The starting design is a 68-residue helical minibinder directed at a transglycosylase SLT domain-containing protein. It lays its fourth helix against a largely aromatic patch of the target, with the first and third helices and a loop adding contacts on the flanks. Structures and changes in binding alike are predicted by a model, not measured at the bench.

Target sequence: MKWIILWLLIDAGSAQVDYPPQQEVVQAAAIYPWDQVRSLSIAWCESYHSPTAVNSKSDDHGAWQVSRPYWEEIFRGRTWDRRYTAEGSAAMAWHIFSWGEKRFGDGWQLWTCGRYK

Starting design: MKTAEELAKELIAAYRANPAVRAMSDEEKEEYVRRFIKENNDGEAPPGHSLKDTYIHLVASLDFLGLQ

Here is the predicted structure of the unmutated complex.
Amino acid sequence: MKWIILWLLIDAGSAQVDYPPQQEVVQAAAIYPWDQVRSLSIAWCESYHSPTAVNSKSDDHGAWQVSRPYWEEIFRGRTWDRRYTAEGSAAMAWHIFSWGEKRFGDGWQLWTCGRYK
Amino acid sequence: MKTAEELAKELIAAYRANPAVRAMSDEEKEEYVRRFIKENNDGEAPPGHSLKDTYIHLVASLDFLGLQ
Repeated sequence: MKWIILWLLIDAGSAQVDYPPQQEVVQAAAIYPWDQVRSLSIAWCESYHSPTAVNSKSDDHGAWQVSRPYWEEIFRGRTWDRRYTAEGSAAMAWHIFSWGEKRFGDGWQLWTCGRYK
Repeated sequence: MKTAEELAKELIAAYRANPAVRAMSDEEKEEYVRRFIKENNDGEAPPGHSLKDTYIHLVASLDFLGLQ
């Protein structure tokens, strides 16, 4: 009896982790006038739409994988503090994308997933 | 070899300390960042980053600092 209950709790806990964040990422992307399919494809390639994603090797954070070394100083105080929300990650990504569109004609080239695909 | 954080902090510090850096045109910023990586990291990307990512994000940093 005791073993069956413990076994079921472990399985139930594992199954529940994989689903909720993707809807919030789609909704956050919809706030901004970028191409929705392209933006969501970039976020998928970068994080699998996980708002809490961290790449410890490159120090990239959130659904759009905004890089702390380059962007923490620029966005600190508000948007950087929200890096693990879909909304905060999208807000930072929108500013970076808009800059890249204006400066180089391709805002997605600031993402690895935007250059090799 | 420096980390991306060390490179970015040093670039930001150079921007803040030096009126000539703050006055650079778009082309001058691009050349400055290429030289900065060459001189401060032997032309190599920091751990966990590609050279393209390092370059383009450092150029972006200079532009965004100028907007503040």

Along helix 4, binder I56, H57, A60 and F64 meet a surface formed by target Y70, W71, I74, H95, W99, F104 and L110. Around it, binder acids pair with target R68, R103 and R115. Each trial makes replacements in the incumbent, the best design so far, and is judged against it.

Trial 1 is I56→L, in helix 4, where the isoleucine rests against target F104, Q109 and L110. The predicted effect on binding is favorable, and L56 enters the incumbent. Leucine touches the same residues, so the contacts alone do not explain the gain. Its branch lies farther from the backbone, which may suit both the helix and the site.

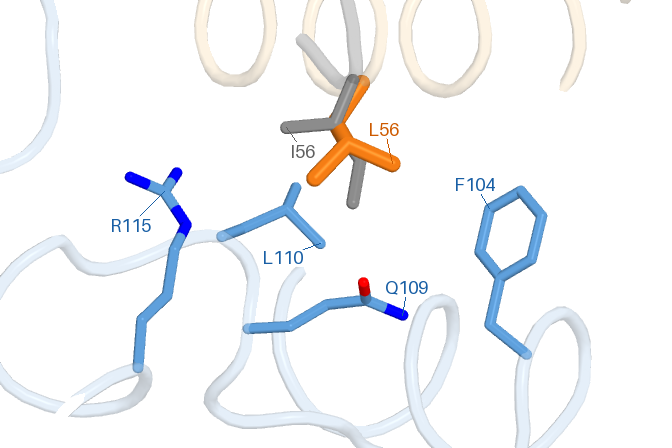
I56→L beside target F104, Q109, L110 and R115, with the old side chain gray, the new one orange and target residues blue. Only one of the repeated predictions is pictured each time, with dashes for its possible hydrogen bonds; some don't hold up in repeat predictions, and the text doesn't count them.

Trial 2 is K52→E. This helix 4 lysine lies against target R115, bringing two positive charges together. Under the replacement, predicted affinity moves downward, and K52 stays. Glutamate keeps the contact and forms a salt bridge with R115, so the contacts give no reason for the loss. An attractive charge pair does not guarantee a better design.

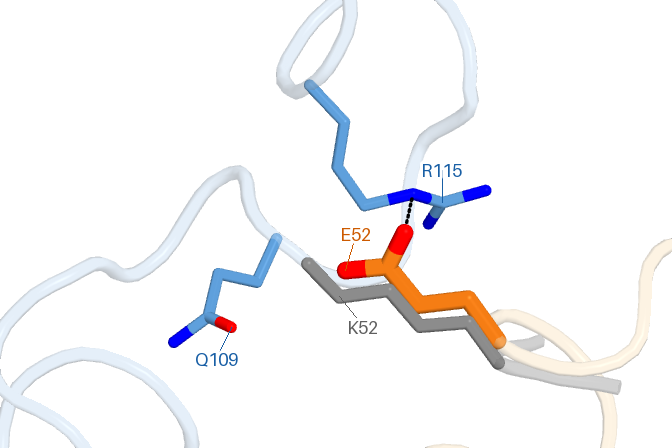
K52→E with target Q109 and R115.

Trial 3 is H57→F, in helix 4. The histidine nestles among target Y70, W71 and L110, hydrogen bonding to W71 and to the L110 backbone. The variant underperforms the incumbent by a wide margin in the prediction. Phenylalanine has the same neighbors but cannot make those bonds, and binder R16, F64 and Q68 lose contacts too. The site probably needs the ring's nitrogens as well as its bulk.

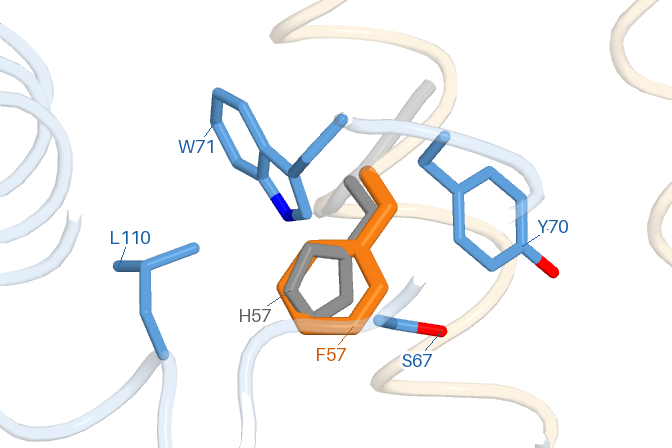
H57→F among target S67, Y70, W71 and L110.

Trial 4 is A8→L + K52→D. The alanine, in helix 1, touches target Y70, and the lysine lies along target R115. Should the pair be adopted, the target is expected to be held far more weakly. L8 still meets Y70, D52 hardly reaches R115, and binder I12 and R16 lose hold of target E73. The larger leucine may push helix 1 away, but the two effects cannot be separated.

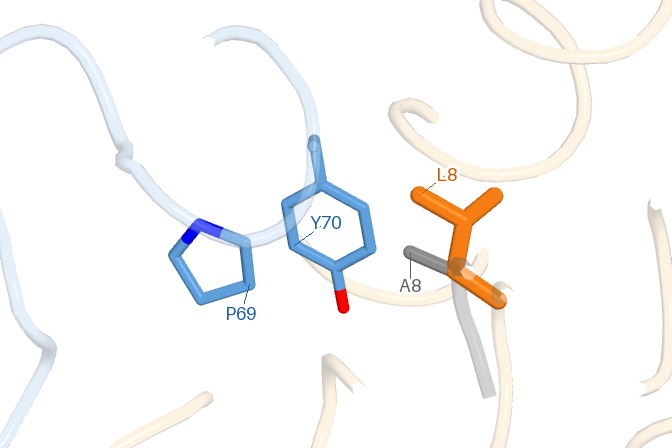
A8→L next to target P69 and Y70.

Trial 5 is L56→Q, at the leucine lying against target F104, Q109 and L110. From what the model says, this likely diminishes binding greatly. No reliable bound arrangement emerges, so there are no new contacts to read. A polar amide is plausibly a poor partner for the nonpolar F104.

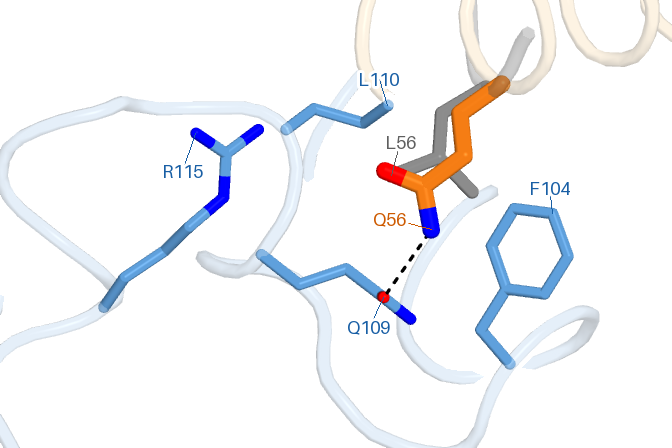
L56→Q near target F104, Q109, L110 and R115.

Trial 6, L56→D, alters the same leucine and its contact with that patch. The predicted effect is strongly unfavorable. Aspartate gains a hydrogen bond to target Q109 and a salt bridge to R115, but leaves F104, while binder H57 loses its hydrogen bonds. The new polar links apparently cannot pay for the lost packing and the disturbance next door.

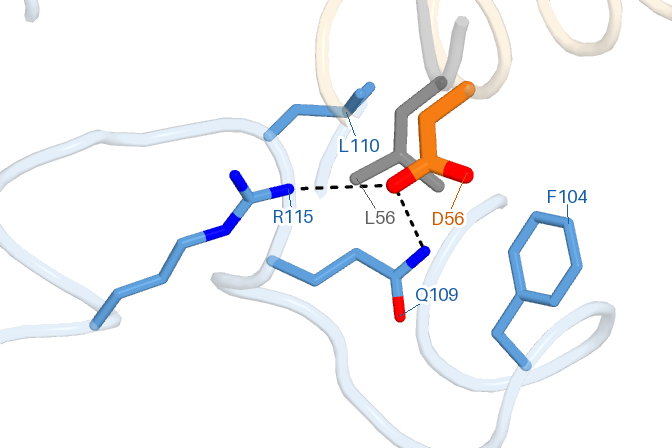
L56→D with target F104, Q109, L110 and R115.

Trial 7 is F64→M, toward the end of helix 4, where the ring contacts target W71, I74, H95 and W99. Computed affinity moves downward, and the incumbent stands. Methionine keeps the other partners but gives up H95 with nothing in exchange, which may account for the drop.

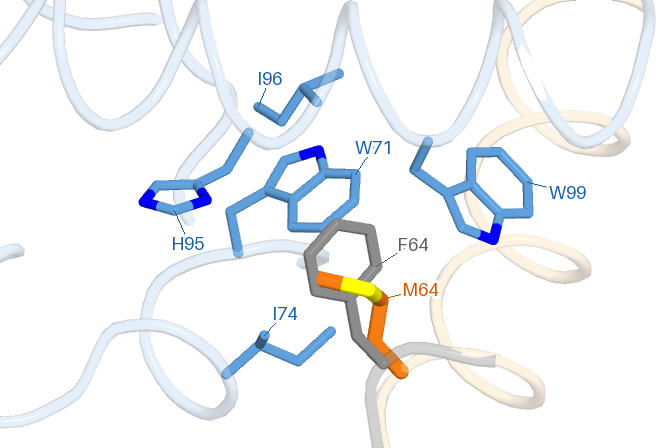
F64→M among target W71, I74, H95, I96 and W99.

Trial 8, F64→N, replaces the same ring between target W71, I74, H95 and W99. This variant is predicted to outperform the incumbent, and N64 is carried forward. Asparagine still touches W71, I74 and W99, and it hydrogen bonds to H95. Taken with methionine, this suggests that engaging H95 matters more here than hydrophobic bulk.

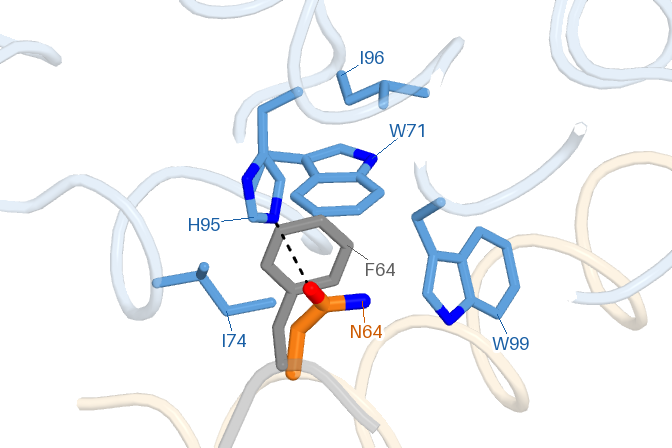
F64→N among target W71, I74, H95, I96 and W99.

Trial 9 is L56→Y. In the present incumbent, the leucine contacts target F104 and Q109. With tyrosine, the target is expected to be held more weakly, so L56 remains. The ring adds contact with target L110 and a hydrogen bond to Q109, which leaves the decline unexplained by contacts. It may simply be too large to sit comfortably.

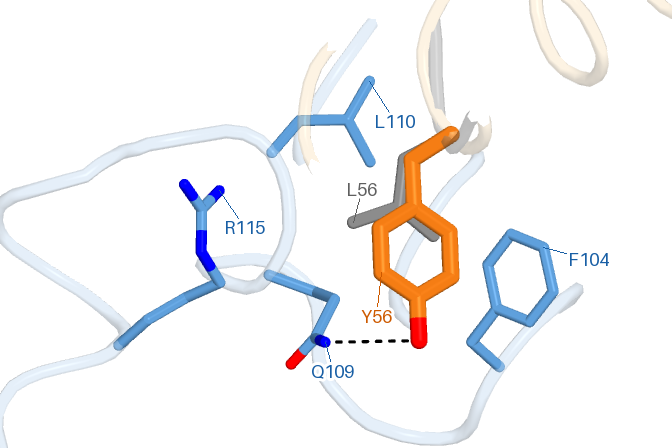
L56→Y beside target F104, Q109, L110 and R115.

Trial 10 is A20→E, at a helix 2 position with no lasting contact with the target. The model indicates little or no effect on binding, and the incumbent is unchanged. Glutamate finds no partner either, as might be expected away from the interface.

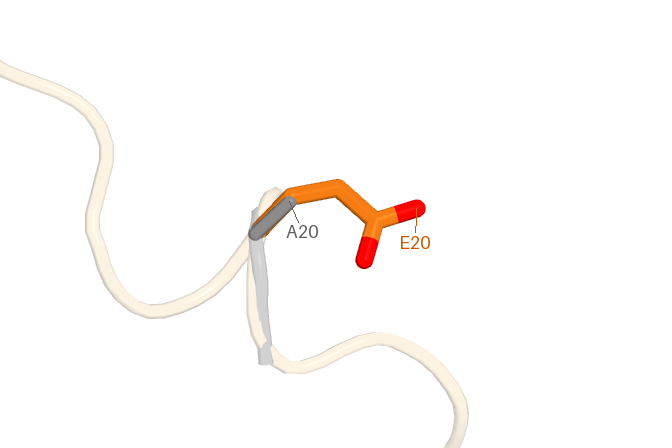
A20→E, with no target residue near enough to be drawn.

Trial 11 is D53→T + L56→F, both in helix 4. The aspartate hydrogen bonds to target T112 and pairs with R115, while the leucine meets target F104 and Q109. The combination is computed to be unfavorable. T53 only grazes target L110 and T112, F56 adds contact with L110, and binder K52 slips off R115. The lost polar links, the larger ring or both could be responsible.

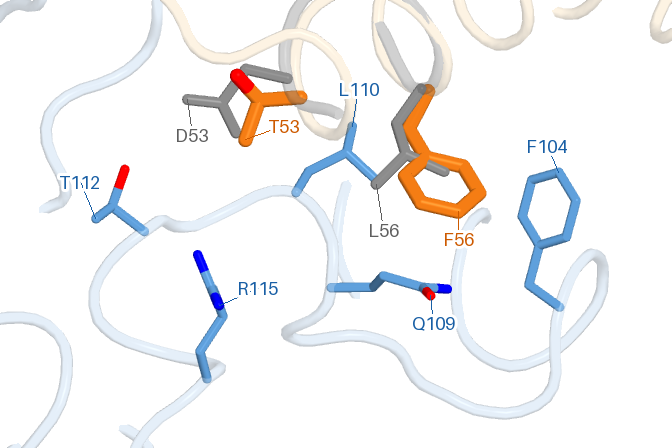
D53→T + L56→F with target F104, Q109, L110, T112 and R115.

Trial 12 is K9→E + K52→E. K9, in helix 1, has no stable target contact, and K52 lies against target R115. Predicted affinity hardly moves, and neither replacement is kept. E9 remains unpaired, E52 again bridges to R115, and binder R16 loses its packing against target E73. K52→E alone fared worse, but both K9→E and N64 distinguish this variant, so the difference cannot be assigned.

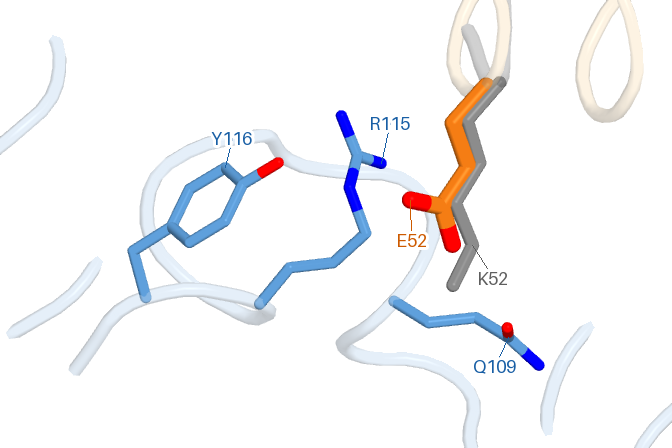
K52→E near target Q109, R115 and Y116.

Trial 13 is A4→F, early in helix 1, where the methyl group fits against target P69 and Y70. In the prediction, the variant falls far below the incumbent. The model cannot place the binder with confidence. Most likely the helix lies too close to the target here to admit a ring.

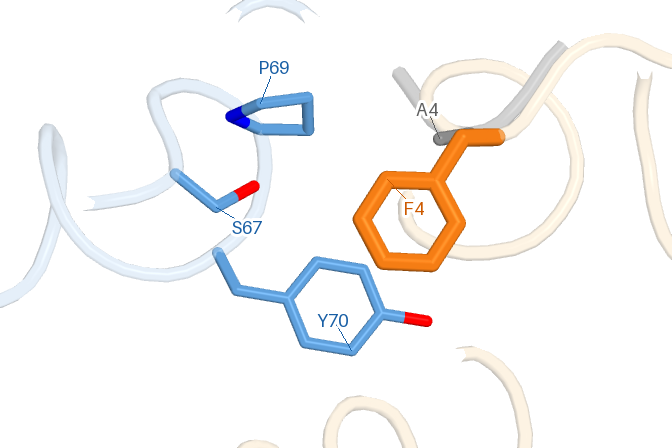
A4→F beside target S67, P69 and Y70.

Trial 14 is E5→P, at the helix 1 glutamate that forms a salt bridge with target R68. Were it adopted, the modelled hold on the target would weaken. Proline touches target P69 but cannot pair with R68, and binder A4 loses contact with target Y70. The missing charge and a shift in the helix's first turn are both plausible causes.

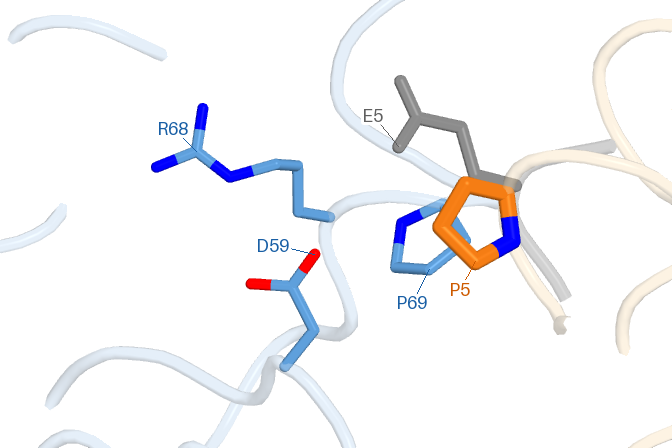
E5→P with target D59, R68 and P69.

Trial 15 is E30→F + H57→F. The helix 3 glutamate lies against target R103 in a salt bridge, and the histidine hydrogen bonds to target W71 and the L110 backbone. According to the model, the pair likely diminishes binding severely. No dependable complex is found. H57→F was very costly by itself, so this says little about position 30.

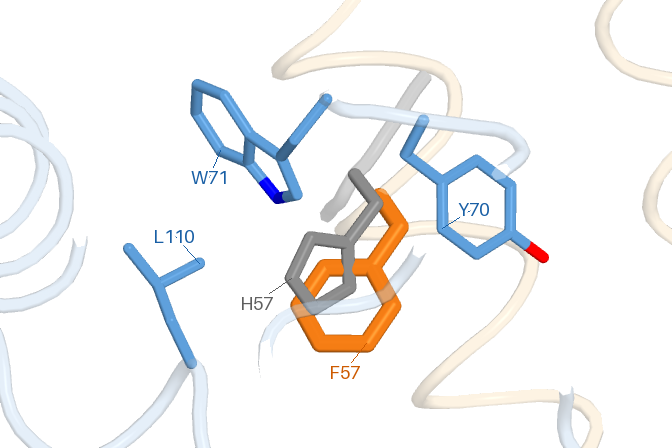
H57→F among target Y70, W71 and L110.

Trial 16 is L58→M + L65→V, at helix 4 leucines touching target Y70 and I74, respectively. The predicted effect is unfavorable, and both leucines stay. M58 retains Y70, the shorter V65 scarcely reaches I74, and binder A4, I12 and R16 lose packing against the target. The pair may disturb how helix 1 is seated, though neither replacement is tested alone.

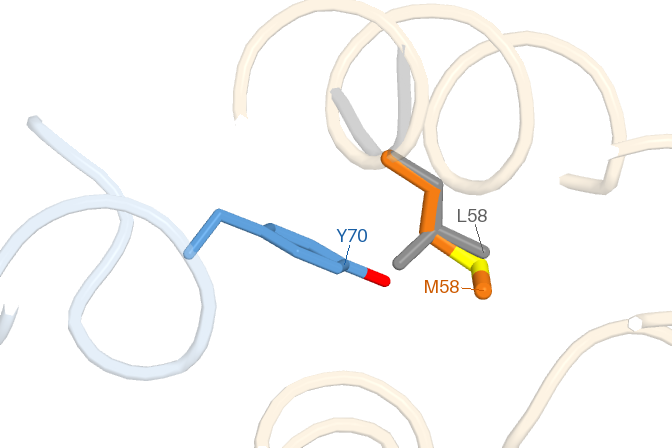
L58→M against target Y70.

Trial 17 is N18→D + S61→L. The asparagine sits in a loop without a regular target partner, and the helix 4 serine just brushes target Y70 and I74. Predicted affinity moves upward, and both replacements join the incumbent. D18 stays clear of the target and L61 settles against I74, although binder R16 loses its packing against target E73. The new hydrophobic contact is a plausible cause, but the gain belongs to the pair.

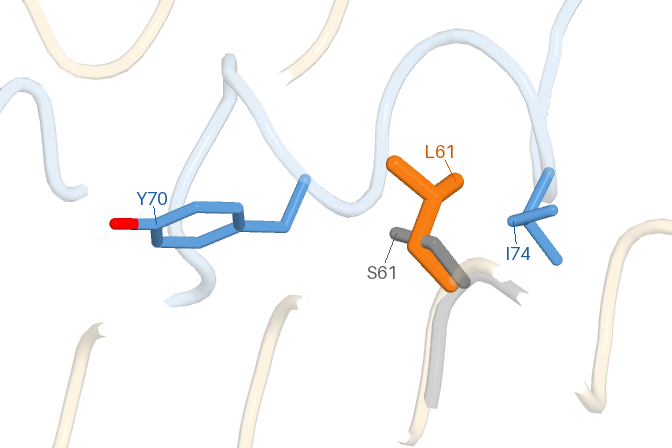
S61→L beside target Y70 and I74.

Trial 18 is P47→A, at a loop proline in glancing contact with target K57. The variant roughly matches the incumbent in the prediction, and P47 is retained. Alanine makes the same faint contact, suggesting that the interface depends little on this side chain.

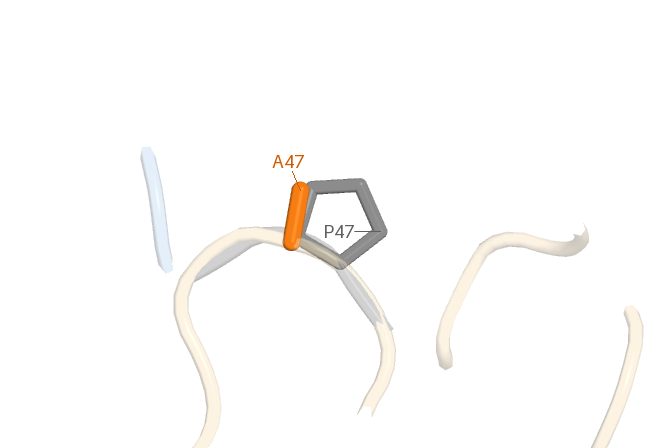
P47→A, with no target residue close enough to appear.

The best design overall carries N18→D + I56→L + S61→L + F64→N. It is predicted to bind far better than the start, and its interface is modelled with confidence.

Final design: MKTAEELAKELIAAYRADPAVRAMSDEEKEEYVRRFIKENNDGEAPPGHSLKDTYLHLVALLDNLGLQ

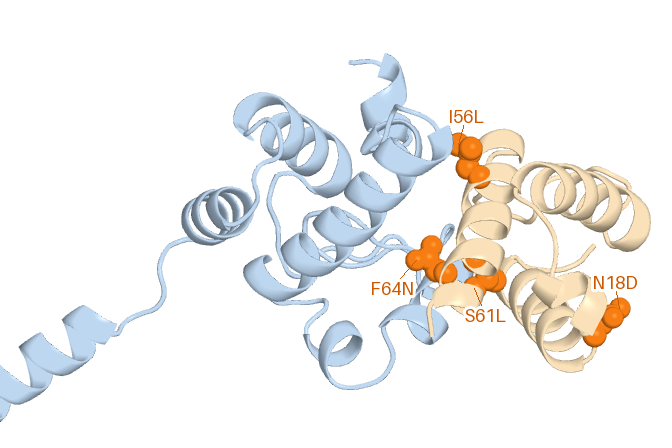
The final complex, with the target pale blue, the binder pale orange and the side chains that differ from the start as orange spheres.

For this target, the predictions favor an interface carried by helix 4. Binder position 56 is best served by a medium-sized aliphatic side chain, leucine, against target F104. Position 57 favors histidine, which both packs and hydrogen bonds at target W71 and L110, and position 64 favors a small amide that bonds to target H95. Leucines at 58, 61 and 65 cover target Y70 and I74, though their support comes only from paired replacements. On the rim, the best design keeps a small residue at 4 and acids facing the target's arginines: E5 at R68, D53 at R115, and D26, E30 and D63 at R103. Of these acids, only E5 is tested alone.

The predictions argue against polar or aromatic side chains at binder position 56, phenylalanine at 4 or 57, proline at 5 and methionine at 64. They also give no reason to make position 52 acidic, despite the neighboring target R115. A new salt bridge or hydrogen bond appears worthwhile only when the surrounding fit survives, and even then it need not help.